# Side-chain replacements in an antibody Fv modelled against a Kazal-like protein

The target was a Kazal-like domain-containing protein from a Crocinitomicaceae bacterium, and the sequence used may represent only one domain of it. The site consisted mainly of an extended loop and a neighbouring helix.

Target sequence: MKVLKSTLLGIATLIGIVSSCDKQKNNCVDTPTANSANCIDSTLIDLTGACIEVYDPVCGCNGETYSNSCHATTYGGVTSYTNGECCD

Starting Fv: VH: QVQLQQSGAELARPGASVKLSCKASGYTFTKYSISWVKQRTGQGLEWIGENTINPGIIYHNEKFRGKATLTADKSSSTAYVQLSSLTSEDSAVYFCARLDHSDGWDYWGQGTLVTVSA VL: DVLMTQTPLSLPVSLGDQASISCRSSQSLQHSDGKNYLEWYLQKPGQSPKLLIYKASNRFSGVPDRFSGSGSGTDFTLKISRVEAEDLGVYYCFQQSRLPLTFGGGTKLEIK

A model of the two together, with the target as the first chain:
Amino acid sequence: MKVLKSTLLGIATLIGIVSSCDKQKNNCVDTPTANSANCIDSTLIDLTGACIEVYDPVCGCNGETYSNSCHATTYGGVTSYTNGECCD
Amino acid sequence: QVQLQQSGAELARPGASVKLSCKASGYTFTKYSISWVKQRTGQGLEWIGENTINPGIIYHNEKFRGKATLTADKSSSTAYVQLSSLTSEDSAVYFCARLDHSDGWDYWGQGTLVTVSA
Amino acid sequence: DVLMTQTPLSLPVSLGDQASISCRSSQSLQHSDGKNYLEWYLQKPGQSPKLLIYKASNRFSGVPDRFSGSGSGTDFTLKISRVEAEDLGVYYCFQQSRLPLTFGGGTKLEIK
């Protein structure tokens, strides 16, 4: 039970819930919808396969940014992706 | 032993198309990507694109989009590049090369000379 | 496009000399994973290119230890500690960090 942080209970109200995670990348893309009931299809995964290492990012249906579409599919098993980095 | 055997020299007229082949042996074809590289006589090297083979994603140099079409036939372990609407600027040696993960192109074909002449 | 500038264009040496070839990129080749995907290839006359160095500093299998690569970001160097006759040819740097993948213009190593 991670209620420790709510020990801020004394305060409160005004929460500066200031999160460094509020920084959003410009020109990011929304997480796409999976093409199937499951975003990850393990039959796509081949960790011994070779992928080009170029940075040409895609946003997977699992909300993860992959360095390129080969990494998303061959290493990540992602069934659908959109070109660009995911928005948080 | 890994080998990439390319098809023979091509002599073509302007406006024609040619399809060059790169037959792989000695390894599991679907585990590696194949890149294509152009070298004009006495000039440097120019990357055309890469076929990942499996999953079959093609990465293009935009300079060659529309000029070069990359395909493969998994059953014959052969990669292809088709060059369309040929001009004298397409006269060159064309190499195929295999990508070994992030370690670069460890095996190259012997090259195929394409000559475009009126 | 990432422009890869090699210097010198021609490098005459005597056998046994040290040779040094520079490759400078117009943009950092450092990938989001922190690695520099910079490679060196040798093309001997009448042959296909052969991989020498990958990820800036790793020698490919079978490459003699007289070859070494160094550098990061935009500035990379290939050194040959003692040039042998079999080292003759054109050396290319190559980046695969950004599309399109690009080669340097080449450096011709000439003996004499």

Residues were numbered sequentially along each chain, not by an antibody convention. Binder residues carry the prefix VH or VL; all others belong to the target. Every structure and outcome here was computed, and none was measured experimentally.

The target loop ran from D46 to D56, and the helix included S69, C70, T73 and T74. In the starting model, VH met D46, T48, A50 and the beginning of the helix, VL lay along E53 to D56, and both chains packed against I52. Each design was built on, and compared with, the best design so far, called the template.

## 1. VH T52N and VL H31S/S32R

With VH T52N and VL H31S/S32R, predicted affinity was essentially unchanged, and the starting Fv remained the template. VH N52 packed on target C70 as threonine had, and VL R32 took over the serine's contact with Y55. The short VL S31 lost the histidine's packing on Y55 and its hydrogen bond to the E53 backbone. Either these mattered little here or the other replacements compensated.

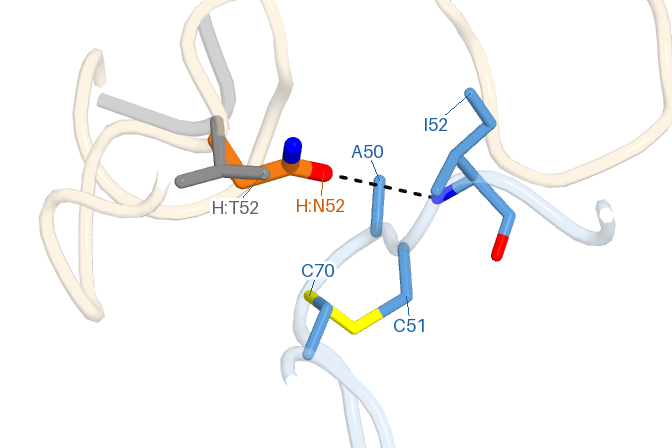
VH T52N near target A50, C51, I52 and C70, with the old side chain gray, the new one orange and target residues blue. Only one of the repeated predictions is pictured each time, with dashes for its possible hydrogen bonds; only those that persist from model to model count as bonds in the text.

## 2. VH I57T/H101N

The VH I57T/H101N design was expected to be a much weaker binder. In the template, VH I57 rested on target S69 and VH H101 on A50. Smaller polar side chains may have covered these surfaces poorly, but the complex could not be modelled reliably, and neither replacement could be blamed individually.

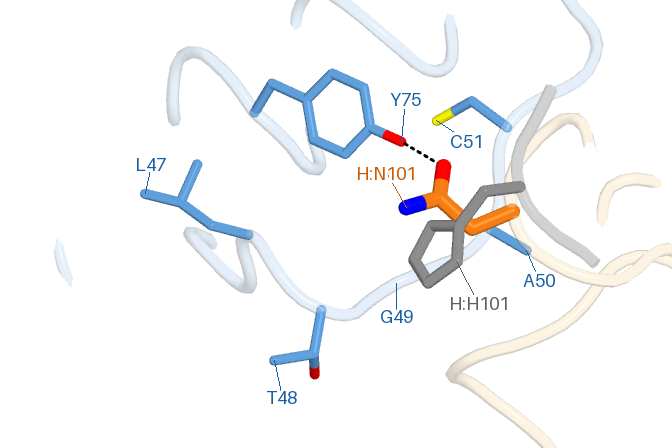
VH H101N with target L47, T48, G49, A50, C51 and Y75.

## 3. VH H101V

On its own, VH H101V scored below the template. Again the binding arrangement was too uncertain to interpret. The histidine had packed on target A50, and valine, like asparagine, lacks its flat ring and its reach, which may explain why neither stood in for it.

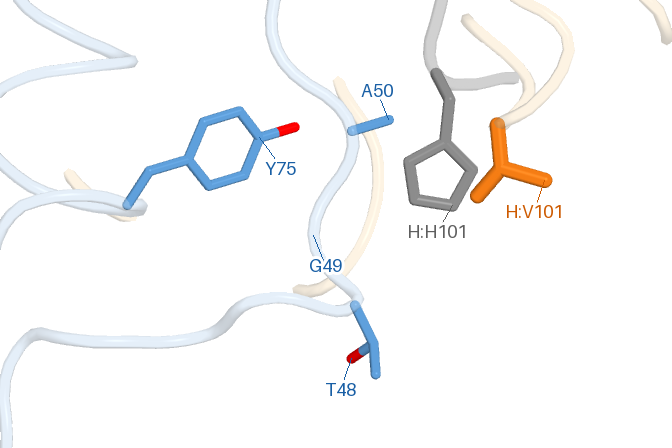
VH H101V with target T48, G49, A50 and Y75.

## 4. VH T52D/D100A

VH T52D/D100A was expected to help, and this design became the template. Where threonine had packed only on target C70, VH D52 also met C51 and hydrogen-bonded to the I52 backbone. VH S33 gained a hydrogen bond to the A50 backbone and VH P55 settled against C70, while VH L99 and VH H101 lost their packing on I52 and A50, respectively.

A carboxylate is a good acceptor for an exposed backbone NH, which offered a plausible explanation. VH residue 100 had no persistent target contact in either form, but removing its charge could also have contributed.

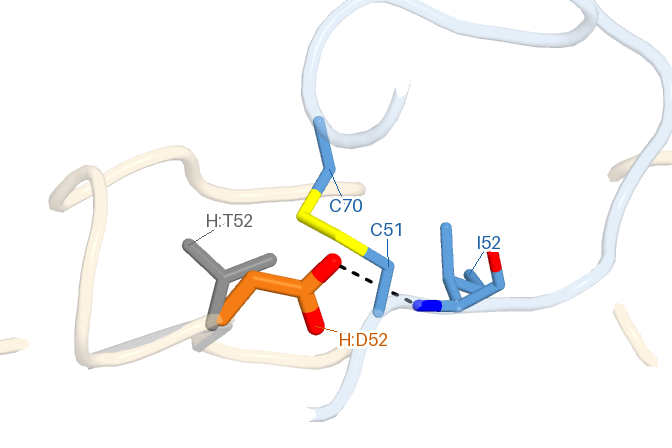
VH T52D with target C51, I52 and C70, the old binder superposed on the new pose.

## 5. VH S33F and VL D33T

Predicted affinity was far lower with VH S33F and VL D33T. The phenylalanine exchanged the serine's hydrogen bond to the target A50 backbone for packing on A50, C51, I52 and C70. Meanwhile, VH D52 lost its hold on C51, C70 and the I52 backbone, suggesting that the ring had crowded it out. VL residue 33 made no steady contact before or after, although an indirect effect could not be excluded.

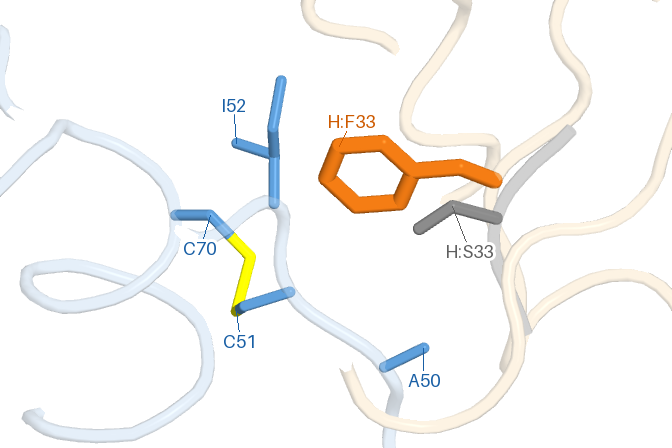
VH S33F with target A50, C51, I52 and C70.

## 6. VL S32P

VL S32P gave what was expected to be a stronger binder and was carried into the template. Proline packed on target Y55, as serine had, and VL H31 lost a hydrogen bond to the Y55 backbone, so the contacts alone did not explain the gain. Proline restricts the backbone and stacks well on aromatic rings; it may have steadied CDR-L1 against the tyrosine.

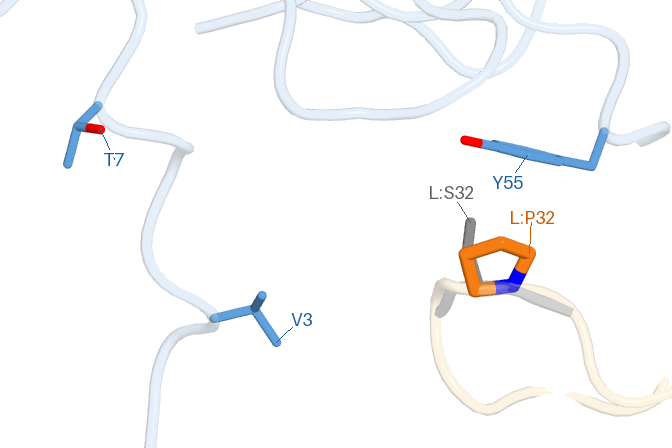
VL S32P with target V3, T7 and Y55.

## 7. VH N54G

VH N54G scored level with the template and was not retained. The asparagine had only grazed target D46 and T74, and glycine made no lasting contact. This side chain at the edge of the site appeared to contribute little.

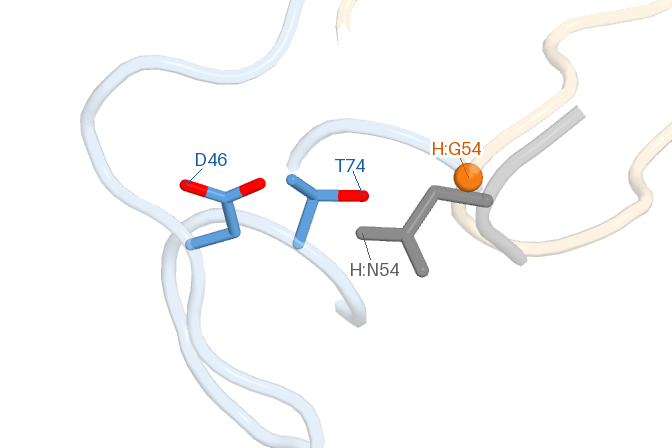
VH N54G with target D46 and T74.

## 8. VH S33I/N54Y/L99W

The combination VH S33I/N54Y/L99W left predicted affinity about the same, and the template stood. All three positions had only marginal contacts beforehand. VH I33 now packed on target A50, C51 and I52, and VH W99 on E53. VH Y54 lay against L44, D46 and T74 and hydrogen-bonded to the backbone of T43 and L44.

However, VH D52 lost its packing on C51, and hydrogen bonds from VH Y59 to N68 and from VH H101 to the G49 backbone disappeared. The added surface may simply have offset these losses.

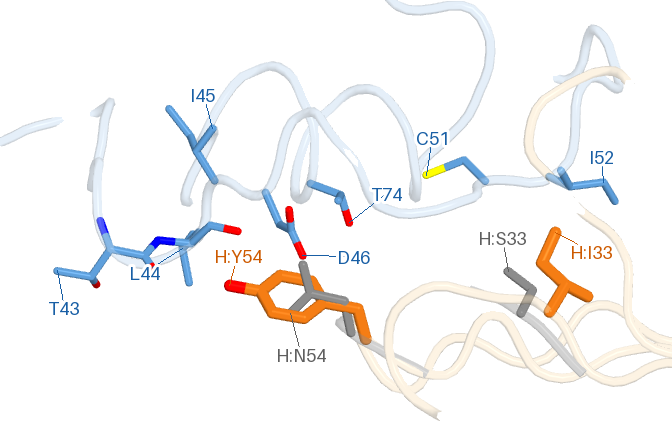
VH N54Y and VH S33I with target T43, L44, I45, D46, C51, I52 and T74.

## 9. VH E50L

VH E50L was expected to hurt binding. Leucine packed on target I52 just as glutamate had, but VH D52 lost its contacts with C51 and the I52 backbone, and VH K31 no longer packed on D46. VL D33 also came close to the like-charged E53. Although leucine seems a natural partner for isoleucine, the glutamate probably supported a polar arrangement along the target backbone that a hydrocarbon could not.

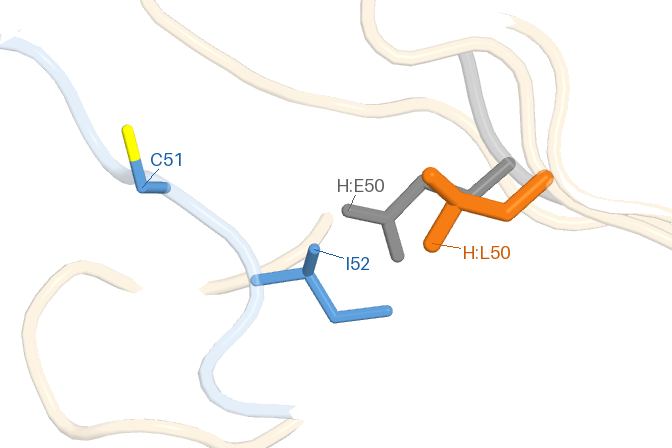
VH E50L with target C51 and I52.

## 10. VH K31H/E50Y and VL Q96K

The design carrying VH K31H/E50Y and VL Q96K scored far below the template. VH H31 hydrogen-bonded to target D46 and T48 and kept the main-chain bond to A50, but lacked the lysine's salt bridge with D46. VH Y50 still packed on I52. VL K96 met I52 instead of E53 and lost the main-chain bond to V54, while VH D52 let go of the I52 backbone. With polar contacts lost on both chains, no single cause could be assigned.

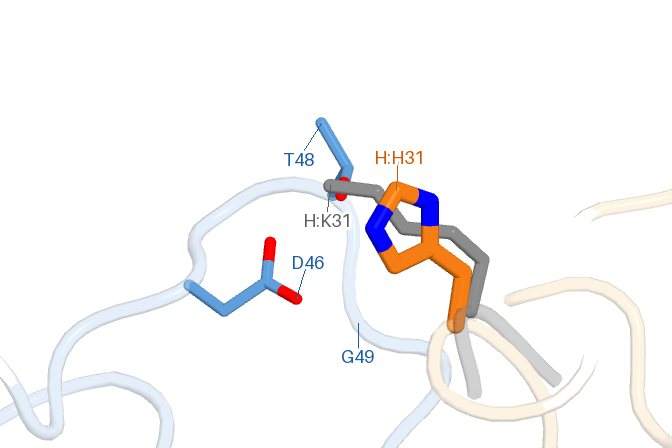
VH K31H with target D46, T48 and G49.

## 11. VH E50W

With VH E50W alone, predicted affinity was much lower. Tryptophan preserved the packing on target I52, and VL Q96 gained a hydrogen bond to the E53 backbone, but VH Y59 lost its packing on C70. These modest shifts did not account for so large a drop. Together with leucine and tyrosine, the result suggested that this position needed glutamate's flexibility and charge more than hydrophobic bulk.

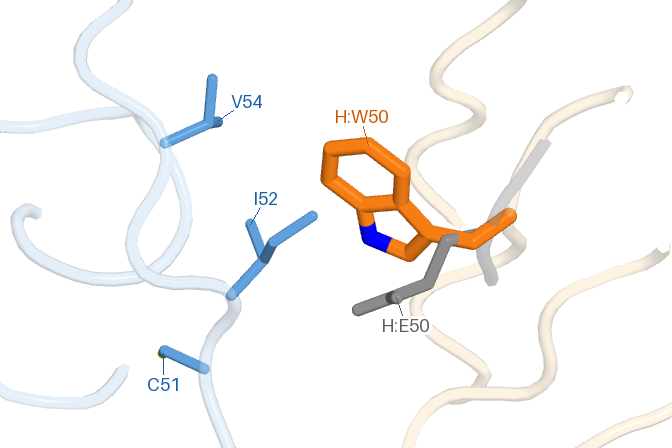
VH E50W with target C51, I52 and V54.

## 12. VL P32F

VL P32F was expected to hurt considerably. Phenylalanine packed on target Y55 in place of proline, but the adjacent VL H31 lost its own packing on that residue. The larger ring may have competed with the histidine while also giving up proline's restraint on the loop.

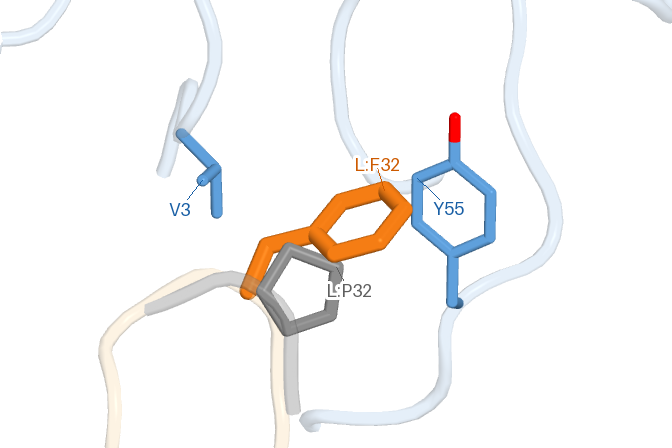
VL P32F with target V3 and Y55, the old binder superposed on the new pose.

## 13. VH P55Y and VL P32I/Y37L

Combining VH P55Y with VL P32I/Y37L was expected to give a far weaker binder. VH Y55 left target C70 to pack on L44, T73 and T74 and hydrogen-bond to the L44 backbone. VL I32 had no stable contact with target Y55, whereas VL L37 still packed on E53. VH D52 lost its contacts with C51 and the I52 backbone. Removing both prolines may have loosened the loops, and the new peripheral contacts did not make up the difference.

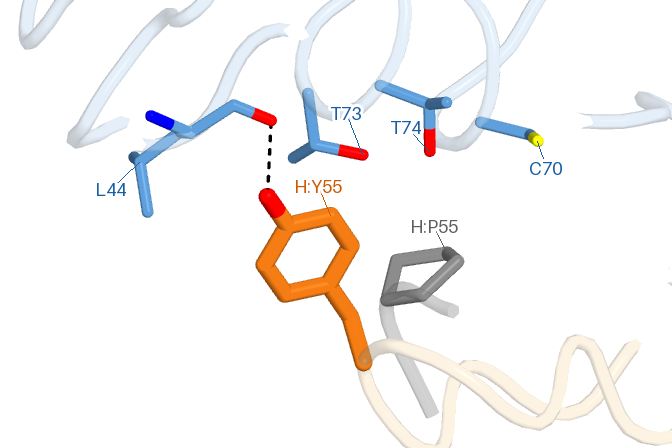
VH P55Y with target L44, C70, T73 and T74.

## 14. VH P55L and VL Y37E

VH P55L together with VL Y37E scored below the template. Leucine kept the proline's packing on target C70. VL E37 stayed against E53 but set a negative charge beside it, where tyrosine had been neutral. VH L99 gained packing on C51 and I52, while VH D52 again lost its backbone hydrogen bond. Repulsion was a likely contributor, though its effect was not separated from the loss of proline.

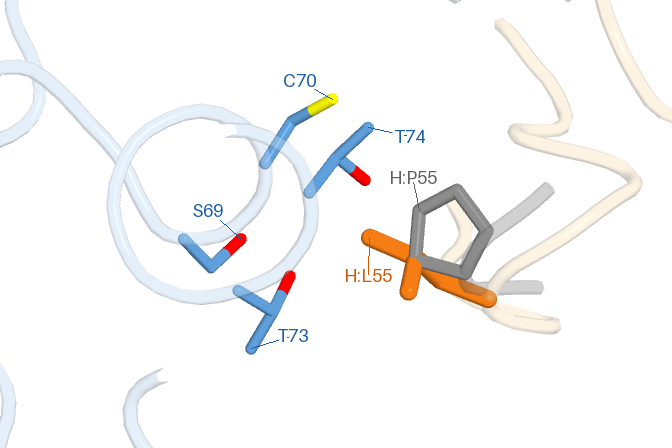
VH P55L with target S69, C70, T73 and T74.

## 15. VL P32R

Predicted affinity fell steeply with VL P32R, even though arginine packed on target Y55, hydrogen-bonded to it and formed a salt bridge with E85. Elsewhere, VH D103 approached the like-charged E53, VH D52 lost its packing on C51, and VH Y59 lost its packing on C70. Arginine had been tolerated in design 1, where it replaced serine alongside other changes, so the penalty here may largely have reflected the removal of proline.

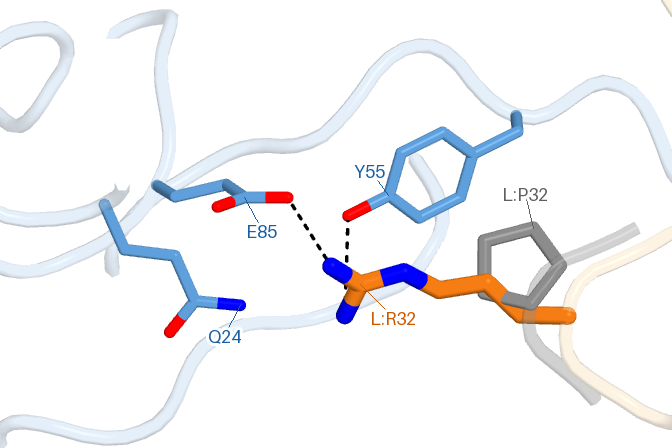
VL P32R with target Q24, Y55 and E85.

## 16. VH K31Y and VL H31T

The pair VH K31Y and VL H31T scored well below the template. VH Y31 kept the packing on target D46 and the main-chain bond to A50, but lost the salt bridge and the hydrogen bond to T48. VL T31 only brushed Y55 and lacked the histidine's bond to the E53 backbone. VH D52 also lost its bond to the I52 backbone. Because VL H31 had been replaced without a net penalty in design 1, the lysine was the likelier loss, although neither replacement was tested alone.

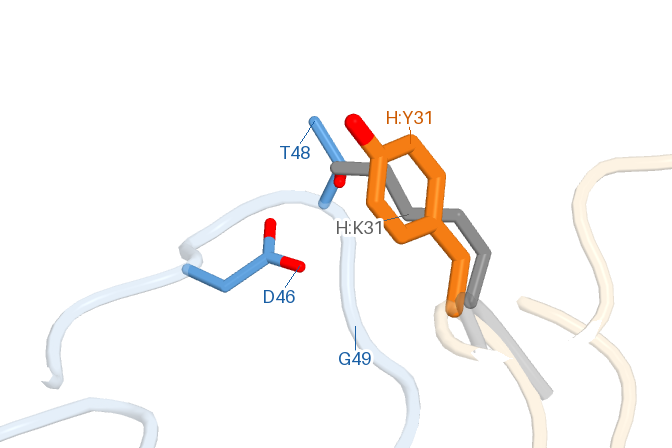
VH K31Y with target D46, T48 and G49.

## 17. VL Q96S/S97T/R98H

VL Q96S/S97T/R98H was expected to yield a stronger binder and became the template. VL S96 and VL T97 preserved the main-chain hydrogen bonds to target V54 and Y55, respectively. The glutamine's packing on E53 was lost, and VL H98 only skimmed V54, where arginine had skimmed both V54 and Y55. No new contact at these positions explained the improvement. The shorter side chains at VL 96 and 98 may have let CDR-L3 sit more comfortably along the target backbone, but the three replacements were not separated.

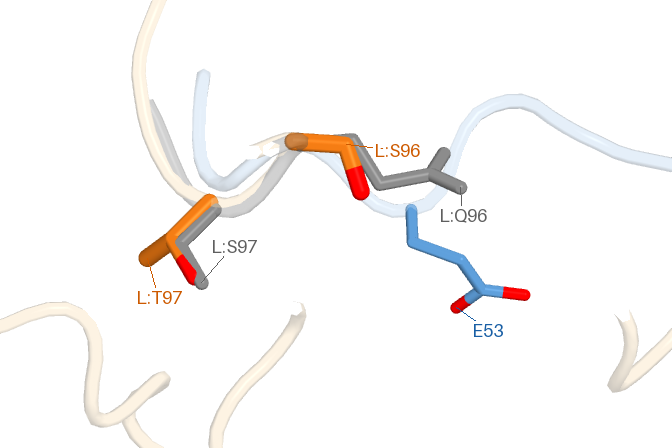
VL Q96S and VL S97T with target E53, the old binder superposed on the new pose.

## The resulting Fv and what the target favors

Design 17 was the best overall, carrying VH T52D/D100A and VL S32P/Q96S/S97T/R98H. Its predicted affinity was far higher than that of the starting Fv, although confidence in the modelled interface was only moderate.

Final Fv: VH: QVQLQQSGAELARPGASVKLSCKASGYTFTKYSISWVKQRTGQGLEWIGENDINPGIIYHNEKFRGKATLTADKSSSTAYVQLSSLTSEDSAVYFCARLAHSDGWDYWGQGTLVTVSA VL: DVLMTQTPLSLPVSLGDQASISCRSSQSLQHPDGKNYLEWYLQKPGQSPKLLIYKASNRFSGVPDRFSGSGSGTDFTLKISRVEAEDLGVYYCFQSTHLPLTFGGGTKLEIK

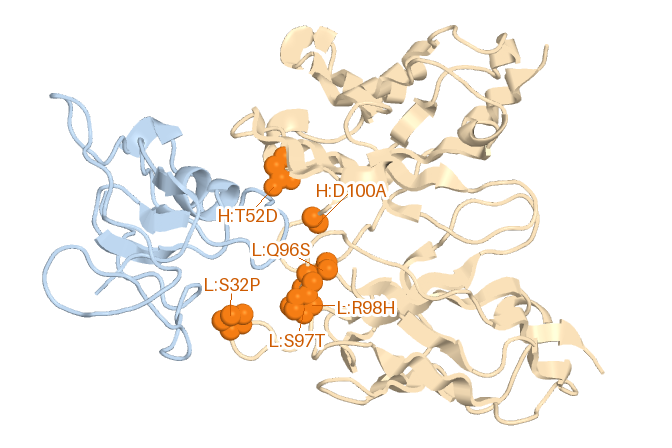
The whole final complex, with the target pale blue, the binder pale orange and side chains that differ from the start as orange spheres.

The predictions favored a binder that followed the exposed backbone of the target loop from A50 to Y55. Near I52, this meant acidic side chains at VH 50 and 52, both hydrogen-bonded to its backbone in the final model, with a small VH S33 bonding to the A50 backbone. Further along, VL 96 and 97 paired main chain to main chain with V54 and Y55, while leucines at VL 99 and 101 covered V54.

Around this core, the models favored a positively charged VH K31 opposite target D46 and the ring of VH H101 against T48 to A50 and Y75. VH P55, VH I57 and VH Y59 covered S69 and C70, with the tyrosine also hydrogen-bonding to N68 and S69. Target Y55 was best served by proline at VL 32, and E53 had a neutral partner in VL Y37.

The predictions argued against hydrophobic or aromatic residues at VH 50 and against replacing VL P32. On evidence from combined replacements, they also disfavored an aromatic ring at VH 33 and a negative charge beside target E53. Extra contacts at the rim, toward L44 or E85, brought no net predicted gain when the central contacts were disturbed.